# Designing a minibinder for a cysteine-rich CPCC domain protein

The target is a cysteine-rich CPCC domain-containing protein from a Clostridiales bacterium, possibly a single domain of the full protein.

Target sequence: MNIGIECPVCGRDKFEDFSDLDSCSVCGWKINVVQYDDHDYSNGNNALSVNECKLEWSLLNNEKTKDTAQKLKSEFTEAMHGLRREFREKGRIKSGMTCDEIRQREIKEREGYVERLEELNKA

Starting binder, a helical design of 91 residues: SMTLKEFMKKNEEAREFLEELEEIVKESGDEELMEILEEFLESDDKEEFKDVFSILIEYLIERGLLTKKQIKELYKVYRDYMDEQEEEEAA

Computed backbone of the complex, before any changes:
């Protein structure tokens, strides 16, 4: 008797189905079927994949790592807000190298953030 | 690998639903959503397909154009197509 869909990041909230744009009330993960089906997919309405979110969540809830993890998350969030504004201005109309440059910068920011989380986790 | 158009030829239920979806979006008058749907229907690369579908489903839900049943049918089309792609890669 499985009713609802568990949040794949924290497991502490359930969604009725994927028919709305709800977020987990505990960890904030936003419903996205592509990311739910592929836990390594990071191009959804959550910047991080499910697996990356799990790592982030675990570090934010560990007394030894939570302060450092929060600092890293704040830096990442600020950087992504800046890049997202530039991408928004371009809309869905691609403008050659400039559009690709913004996308590559987003990828580098995410990859760098995840590397720092992985380093923190190895301690 | 199988394109979405090839999948639609072998899966009549998916084709019929996507044609209905196309009409719904056309009648909405939302040009941006129509452009996204066209990109979805023409996608033939697995990663592009995922990217476009993620955008498409978000826009459709935000606009309130589909019932919950229709959203689940769209999910089924997405998952069935992805299953076919994985079977081809494993072969």
């Amino acid at each position: 008797m499985n009713i609802g869909i568990e949040c794949p990041v924290c497991g502490r909230d359930k969604f009725e189905d994927f028919s709305d744009l709800d977020s987990c009330s505990v960890c904030g993960w936003k419903i996205n079927v592509v990311q739910y089906d592929d836990h390594d997919y990071s191009n959804g309405n959550n910047a991080l994949s499910v697996n990356e979110c799990k790592l982030e969540w675990s570090l934010l809830n560990n007394e030894k790592t939570k302060d450092t993890a929060q600092k890293l998350k704040s830096e990442f969030t600020e950087a992504m807000h800046g890049l997202r504004r530039e991408f928004r201005e371009k809309g869905r109309i691609k403008s050659g190298m400039t559009c690709d440059e913004i996308r590559q910068r987003e990828i580098k920011e995410r990859e760098g953030y995840v590397e720092r989380l992985e380093e923190l986790n190895k301690a | 690998s199988m394109t979405l158009k090839e999948f639609m030829k072998k899966n009549e239920e998916a084709r019929e639903f996507l044609e209905e979806l196309e009409e719904i979006v056309k009648e909405s008058g939302d040009e941006e959503l129509m452009e996204i749907l066209e990109e979805f229907l023409e996608s033939d690369d697995k990663e592009e397909f995922k990217d476009v579908f993620s955008i498409l489903i978000e826009y459709l839900i935000e606009r309130g154009l589909l019932t919950k049943k229709q959203i689940k049918e769209l999910y089924k089309v997405y998952r069935d197509y992805m299953d076919e792609q994985e079977e081809e890669e494993a072969a």

The target's site spans helices and loops. V33 and V34 offer nonpolar surface on a helix, followed by acidic D37 and D38 and a loop bearing Y41 and G44. Another loop presents E16, D17, F18, S19 and L21.

All structures and outcomes here are computed rather than measured. Each candidate carries substitutions in the binder and is compared with the template, the best design so far.

## Helices 4 and 5 against the target's valines and loops

Q: Binder Y75 rests against target F18 and V33 and hydrogen-bonds to the F18 backbone, while R79 forms a salt bridge with target D37. What do Y75M and R79Y do?

A: The candidate scores far below the template. It has no reliable predicted placement, so its contacts cannot be read. Methionine lacks the hydroxyl and tyrosine lacks the charge, but the effects of these changes cannot be separated.

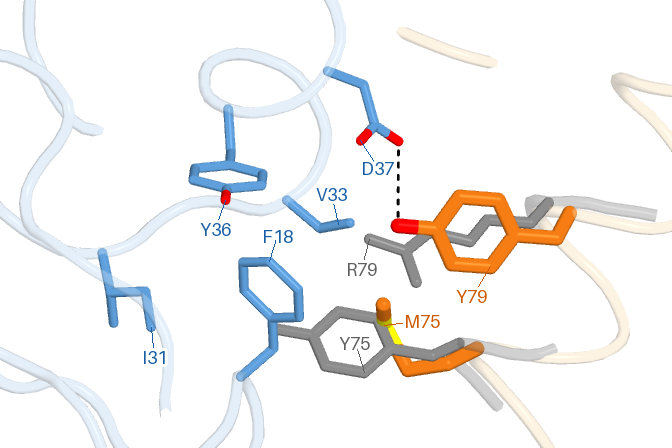
Y75M and R79Y, with old side chains in gray, new ones in orange, and target F18, V33, D37 and neighbours in blue. These views use one predicted model apiece and draw its polar contacts as dashes; the discussion ignores those that don't recur across predictions.

Q: Binder F53 covers target V33 and V34, and E62 lies against target L21. How do F53I and E62K fare?

A: This pair scores below the template. K62 still meets L21, but I53 only grazes V34. Binder K68 gains a salt bridge to target D20, while binder D51 and I61 lose target N43 and D20, respectively. Shorter, branched isoleucine may reach the valines poorly, though the charge reversal could also matter.

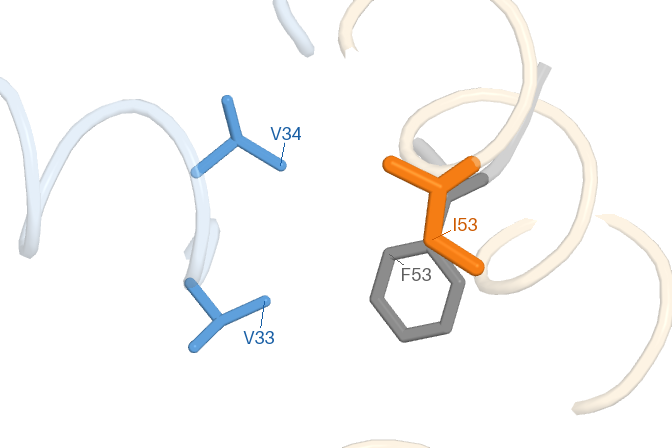
F53I beside target V33 and V34.

Q: Binder E58 lightly brushes target L21 and N45, and K68 leans on target S19. What follows from E58V with K68M?

A: The result falls far below the template, and the binder's position becomes uncertain. Both substitutions remove a charge beside partly polar loops, which may suit nonpolar side chains poorly.

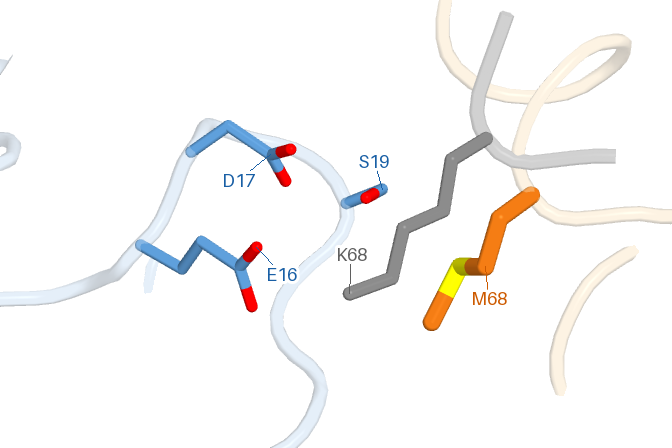
K68M near target E16, D17 and S19.

Q: Binder Y75 sits on target F18 and V33, and Y78 touches target V34. What happens with Y75L and Y78I?

A: Together they score far below the template. No dependable arrangement emerges. Exchanging both rings for branched side chains may upset the fit of helix 5, but there are no contacts to confirm it.

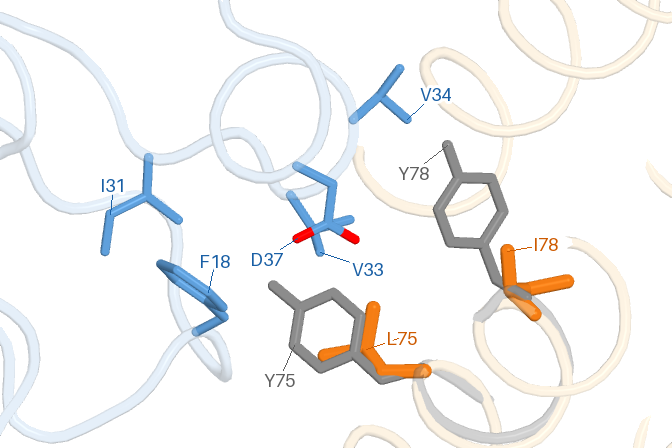
Y75L and Y78I, laid onto the template's pose, with target F18, V33, V34 and D37.

Q: What if those tyrosines, facing target F18, V33 and V34, instead undergo Y75W and Y78M?

A: Again the candidate lands far below the template, without a trustworthy pose. Tryptophan keeps an aromatic surface and methionine is flexible, which suggests that these traits alone are not enough here.

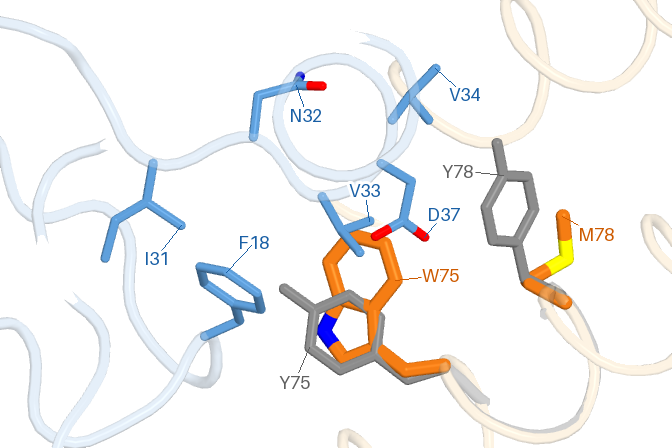
Y75W and Y78M, overlaid on the template's pose, near target F18, V33 and V34.

Q: Binder K50 contacts target V34 and Y41 and pairs with D38, while F53 covers target V33 and V34. How do K50R and F53N compare?

A: They score far below the template. The binder shifts, with R50 keeping D38 and Y41 but leaving V34, which N53 hardly reaches. Binder S54 loses its hydrogen bond to target N32, and new contacts, including a salt bridge from E58 to target R84, do not compensate. Uncovering nonpolar V34 is a plausible cost of either substitution.

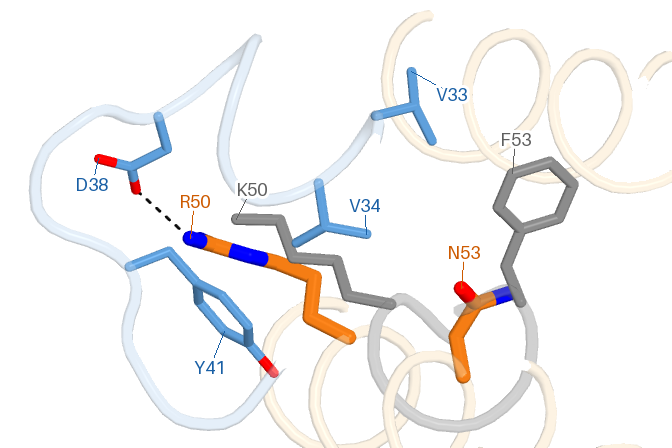
K50R and F53N with target V33, V34, D38 and Y41.

Q: Binder K68 touches target S19, and Y75 hydrogen-bonds to the target's F18 backbone. What is the effect of K68Y and Y75F?

A: The score drops far below the template's, and the binder cannot be placed with confidence. Phenylalanine lacks only the hydroxyl, but that loss cannot be singled out because the lysine's charge disappears too.

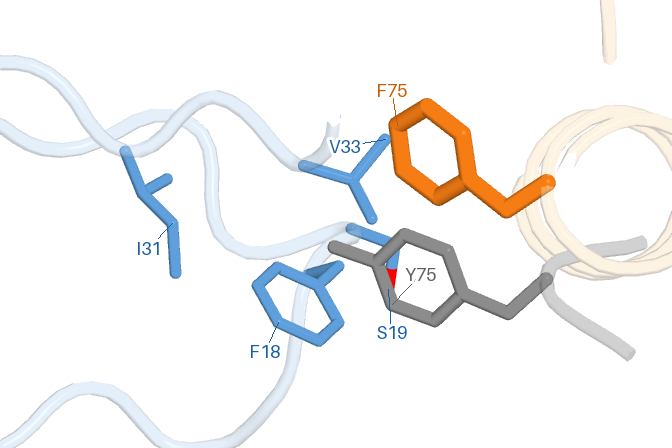
Y75F beside target F18, S19, I31 and V33.

Q: Binder D51 hydrogen-bonds to target Y41 and N43 and pairs with R103, while Y75 meets target F18 and V33. Where do D51Y and Y75W leave the design?

A: They leave it far below the template, with no settled pose. Added bulk on both helices may obstruct docking, and the lost negative charge may contribute. The starting design remains the template.

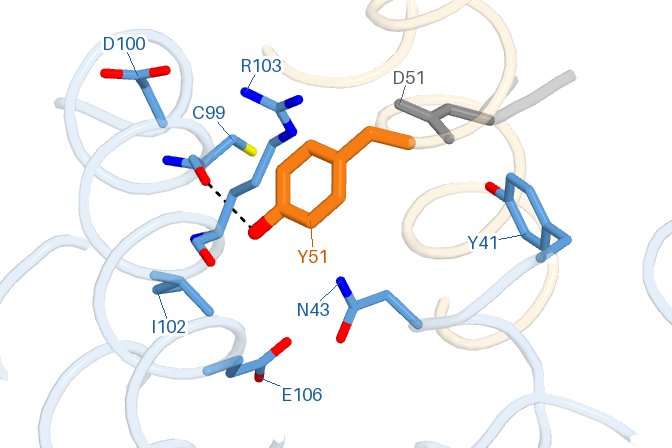
D51Y among target residues including Y41, N43 and R103.

Q: Binder S54 hydrogen-bonds to target N32, and I71 rests on target S19. What comes of S54V and I71R?

A: This candidate scores above the template. In a shifted pose, V54 nestles against target V34, Y41 and G44, while R71 hydrogen-bonds to the S19 backbone and touches S19 and L21. Binder K68 gains a salt bridge to target D20, although E47 approaches the like-charged target D38. Valine plausibly suits its largely nonpolar surroundings, and arginine adds reach, so either could help. Both substitutions are carried forward.

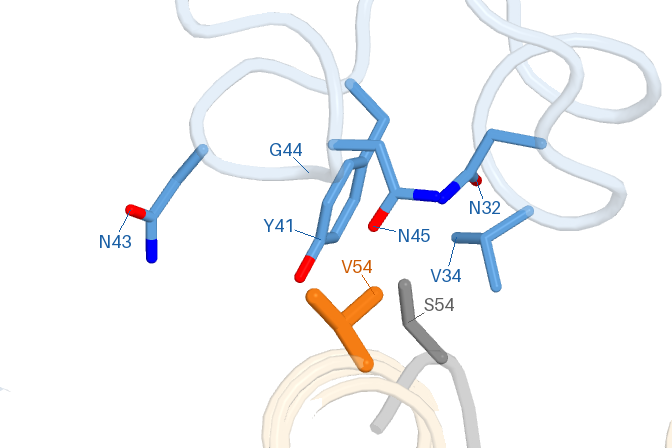
S54V with target N32, V34, Y41 and G44.

Q: In the new template, binder D51 hydrogen-bonds to target Y41, and K68 touches target S19 and forms salt bridges with E16 and D20. How do D51M and K68T perform?

A: The pair comes in below the template. As the pose moves, M51 only skims target Y41 and R103, T68 scarcely meets S19, and binder V54 loses Y41. The missing polar interactions probably outweigh a new hydrogen bond from binder E58 to target N45.

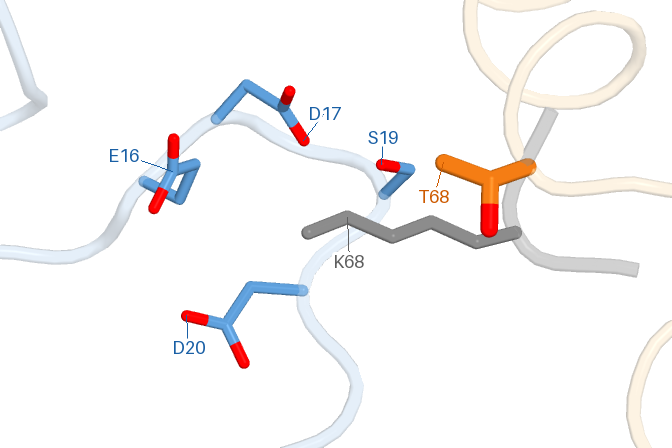
K68T near target E16, D17, S19 and D20.

Q: Binder F53 lies on target V33 and V34, and Y75 now contacts target F18, S19 and V33. What do F53M and Y75A bring?

A: They lift the score above the template's, and both are kept. M53 holds V34, and little A75 still reaches F18 and V33. Binder K68 trades its salt bridge with target D20 for a hydrogen bond to S19. Y75 already lacks its backbone hydrogen bond in the shifted pose, so its ring may be dispensable there. The earlier substitutions at 75 involve larger residues and a different template, and the gain here could also come from M53.

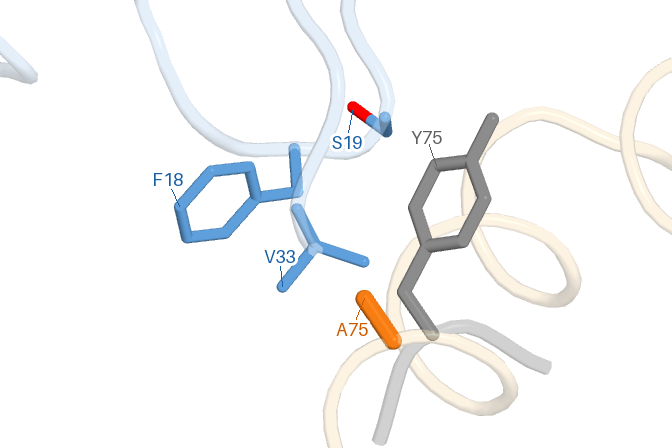
Y75A against target F18, S19 and V33.

## The rim of the interface and the surface beyond

Q: Binder E39 has no lasting target contact, whereas R71 touches target S19 and L21 and bonds to the S19 backbone. What happens with E39K and R71I?

A: The candidate scores about level with the template and is not adopted. K39 finds no steady partner, I71 touches only S19, and binder K68 loses its hydrogen bond to that serine. Undoing I71R at no evident cost suggests that S54V matters more in their joint gain, although the other substitutions leave room for doubt.

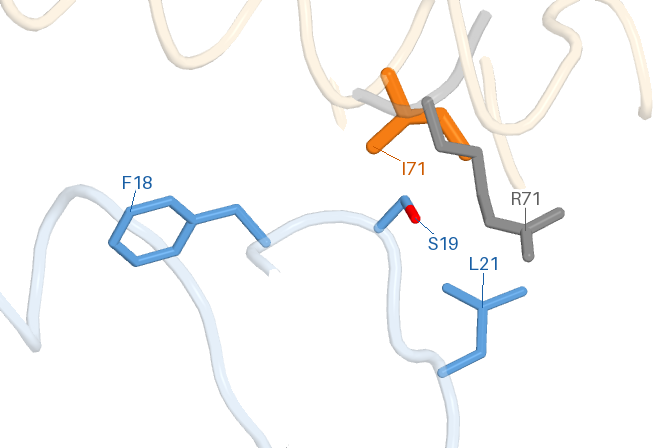
R71I beside target F18, S19 and L21.

Q: Binder E47 sits near target D38, both negative, and I57 just reaches target V33. How do E47Q and I57M fare?

A: The score is essentially unchanged, and the template stays. Q47 removes the like-charge pairing and brushes target Y41, while M57 has no consistent contact. The repulsion may be mild, or its relief may be offset by I57M.

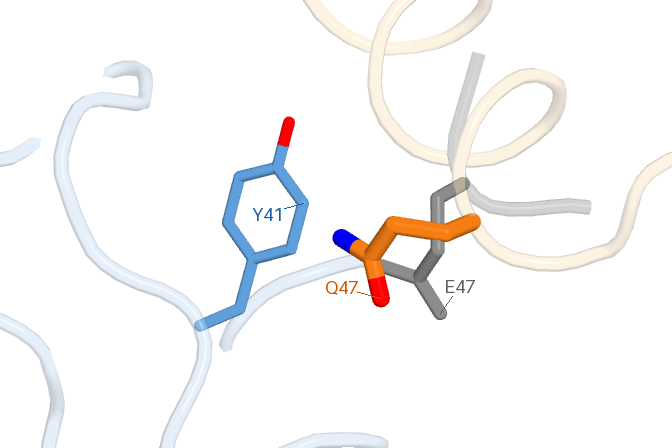
E47Q near target Y41.

Q: Neither E12 in binder helix 2 nor Q85 in helix 5 steadily touches the target. What follows from E12P and Q85V?

A: This pair roughly ties with the template and is set aside. Neither new residue engages the target. Proline can disrupt a helix, but the prediction appears to tolerate it away from the site.

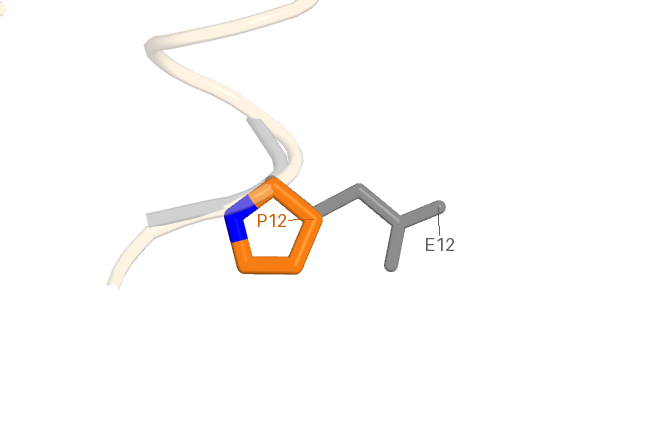
E12P, with no target residue close enough to draw.

Q: Binder I55 makes no regular target contact, and Y78 lies across target V33 and V34. What do I55W and Y78W do?

A: They put the candidate far below the template. W55 reaches target C99, and W78 keeps both valines while adding a hydrogen bond to target D37. However, binder K68 loses its bond to target S19, and K72 no longer presses against target D17. The large rings may disturb the fit along that loop, though the contacts hardly explain so large a drop.

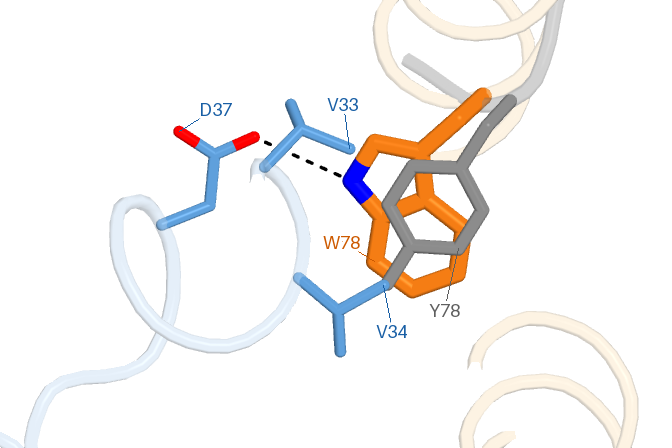
Y78W with target V33, V34 and D37.

## The charged residues of helix 5

Q: Binder K72 rests on target D17 and forms a salt bridge with it, while I55 has no steady partner. How do I55V and K72R compare?

A: They score on a par with the template, which is retained. R72 pairs with target E16 and D17 and hydrogen-bonds to S19, and V55 grazes target R103. Extra polar contacts may add little because they replace interactions with water.

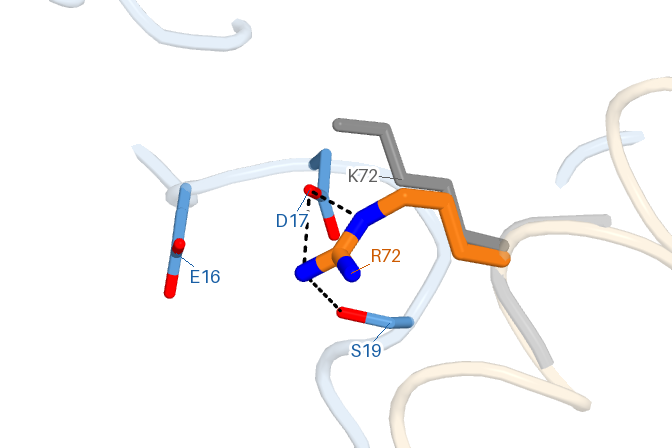
K72R beside target E16, D17 and S19.

Q: Binder K69 and Q70 make no sustained contact with the target. What is the effect of K69E and Q70D?

A: The score holds about steady, and neither substitution is kept. E69 and D70 also stay clear of the target, which probably explains why their negative charge is tolerated despite the acidic site.

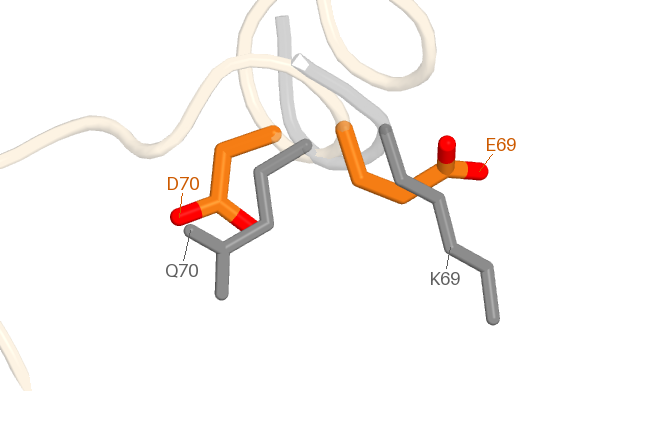
K69E and Q70D, with no target residue near enough to show.

Q: Binder E35 has no stable target contact, while R79 lies against target F18 and V33 and pairs with D37. What comes of E35A and R79M?

A: The candidate scores below the template. A35 remains uninvolved, and M79 touches V33 and D37 but loses F18 and the salt bridge. Binder Y78 also meets D37. Losing arginine's charge and reach is the likelier cause, though E35A is not tested alone.

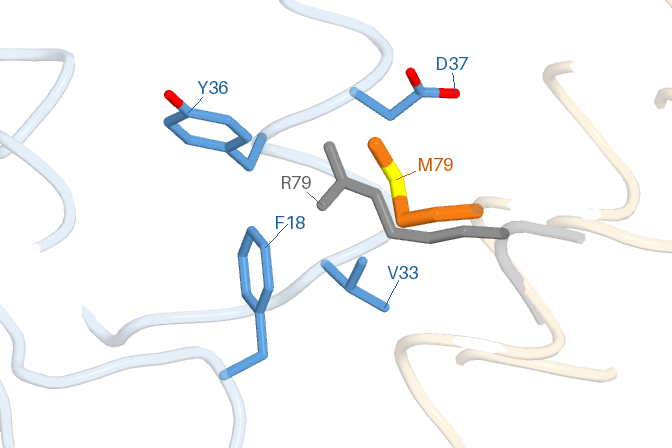
R79M with target F18, V33, Y36 and D37.

## The whole interface

The best design carries F53M, S54V, I71R and Y75A. It scores far above the starting design, and its interface is predicted with confidence.

Final sequence: SMTLKEFMKKNEEAREFLEELEEIVKESGDEELMEILEEFLESDDKEEFKDVMVILIEYLIERGLLTKKQRKELAKVYRDYMDEQEEEEAA

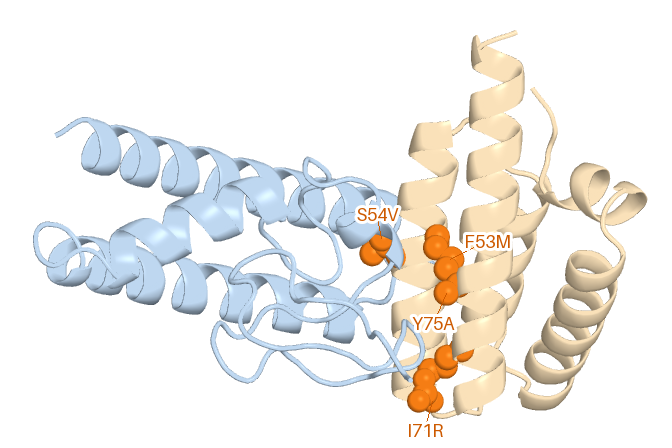
The final complex, with the target in pale blue, the binder in pale orange and side chains that differ from the start as orange spheres.

The predictions favor a nonpolar centre built from binder helices 4 and 5. Compact V54 fits against target V34, Y41 and G44, with M53 and Y78 also covering V34. Small A75, introduced together with M53, suffices against target F18 and V33.

Around that centre, they favor long, positive side chains facing the target's acids: K50 to D38, K68 to E16, lysine or arginine at 72 to D17, and R79 to D37. Binder D51 supplies a hydrogen bond to target Y41, I61 covers target L21, and position 71 appears to accept arginine or isoleucine.

Because the substitutions come in pairs, the cautions are inferences. The predictions disfavor designs that loosen the cover over target V34, remove the charge at binder positions 51, 68 or 79, or place tryptophan at both 55 and 78. For this target, a close nonpolar fit bordered by complementary charges appears to serve predicted binding better than added bulk.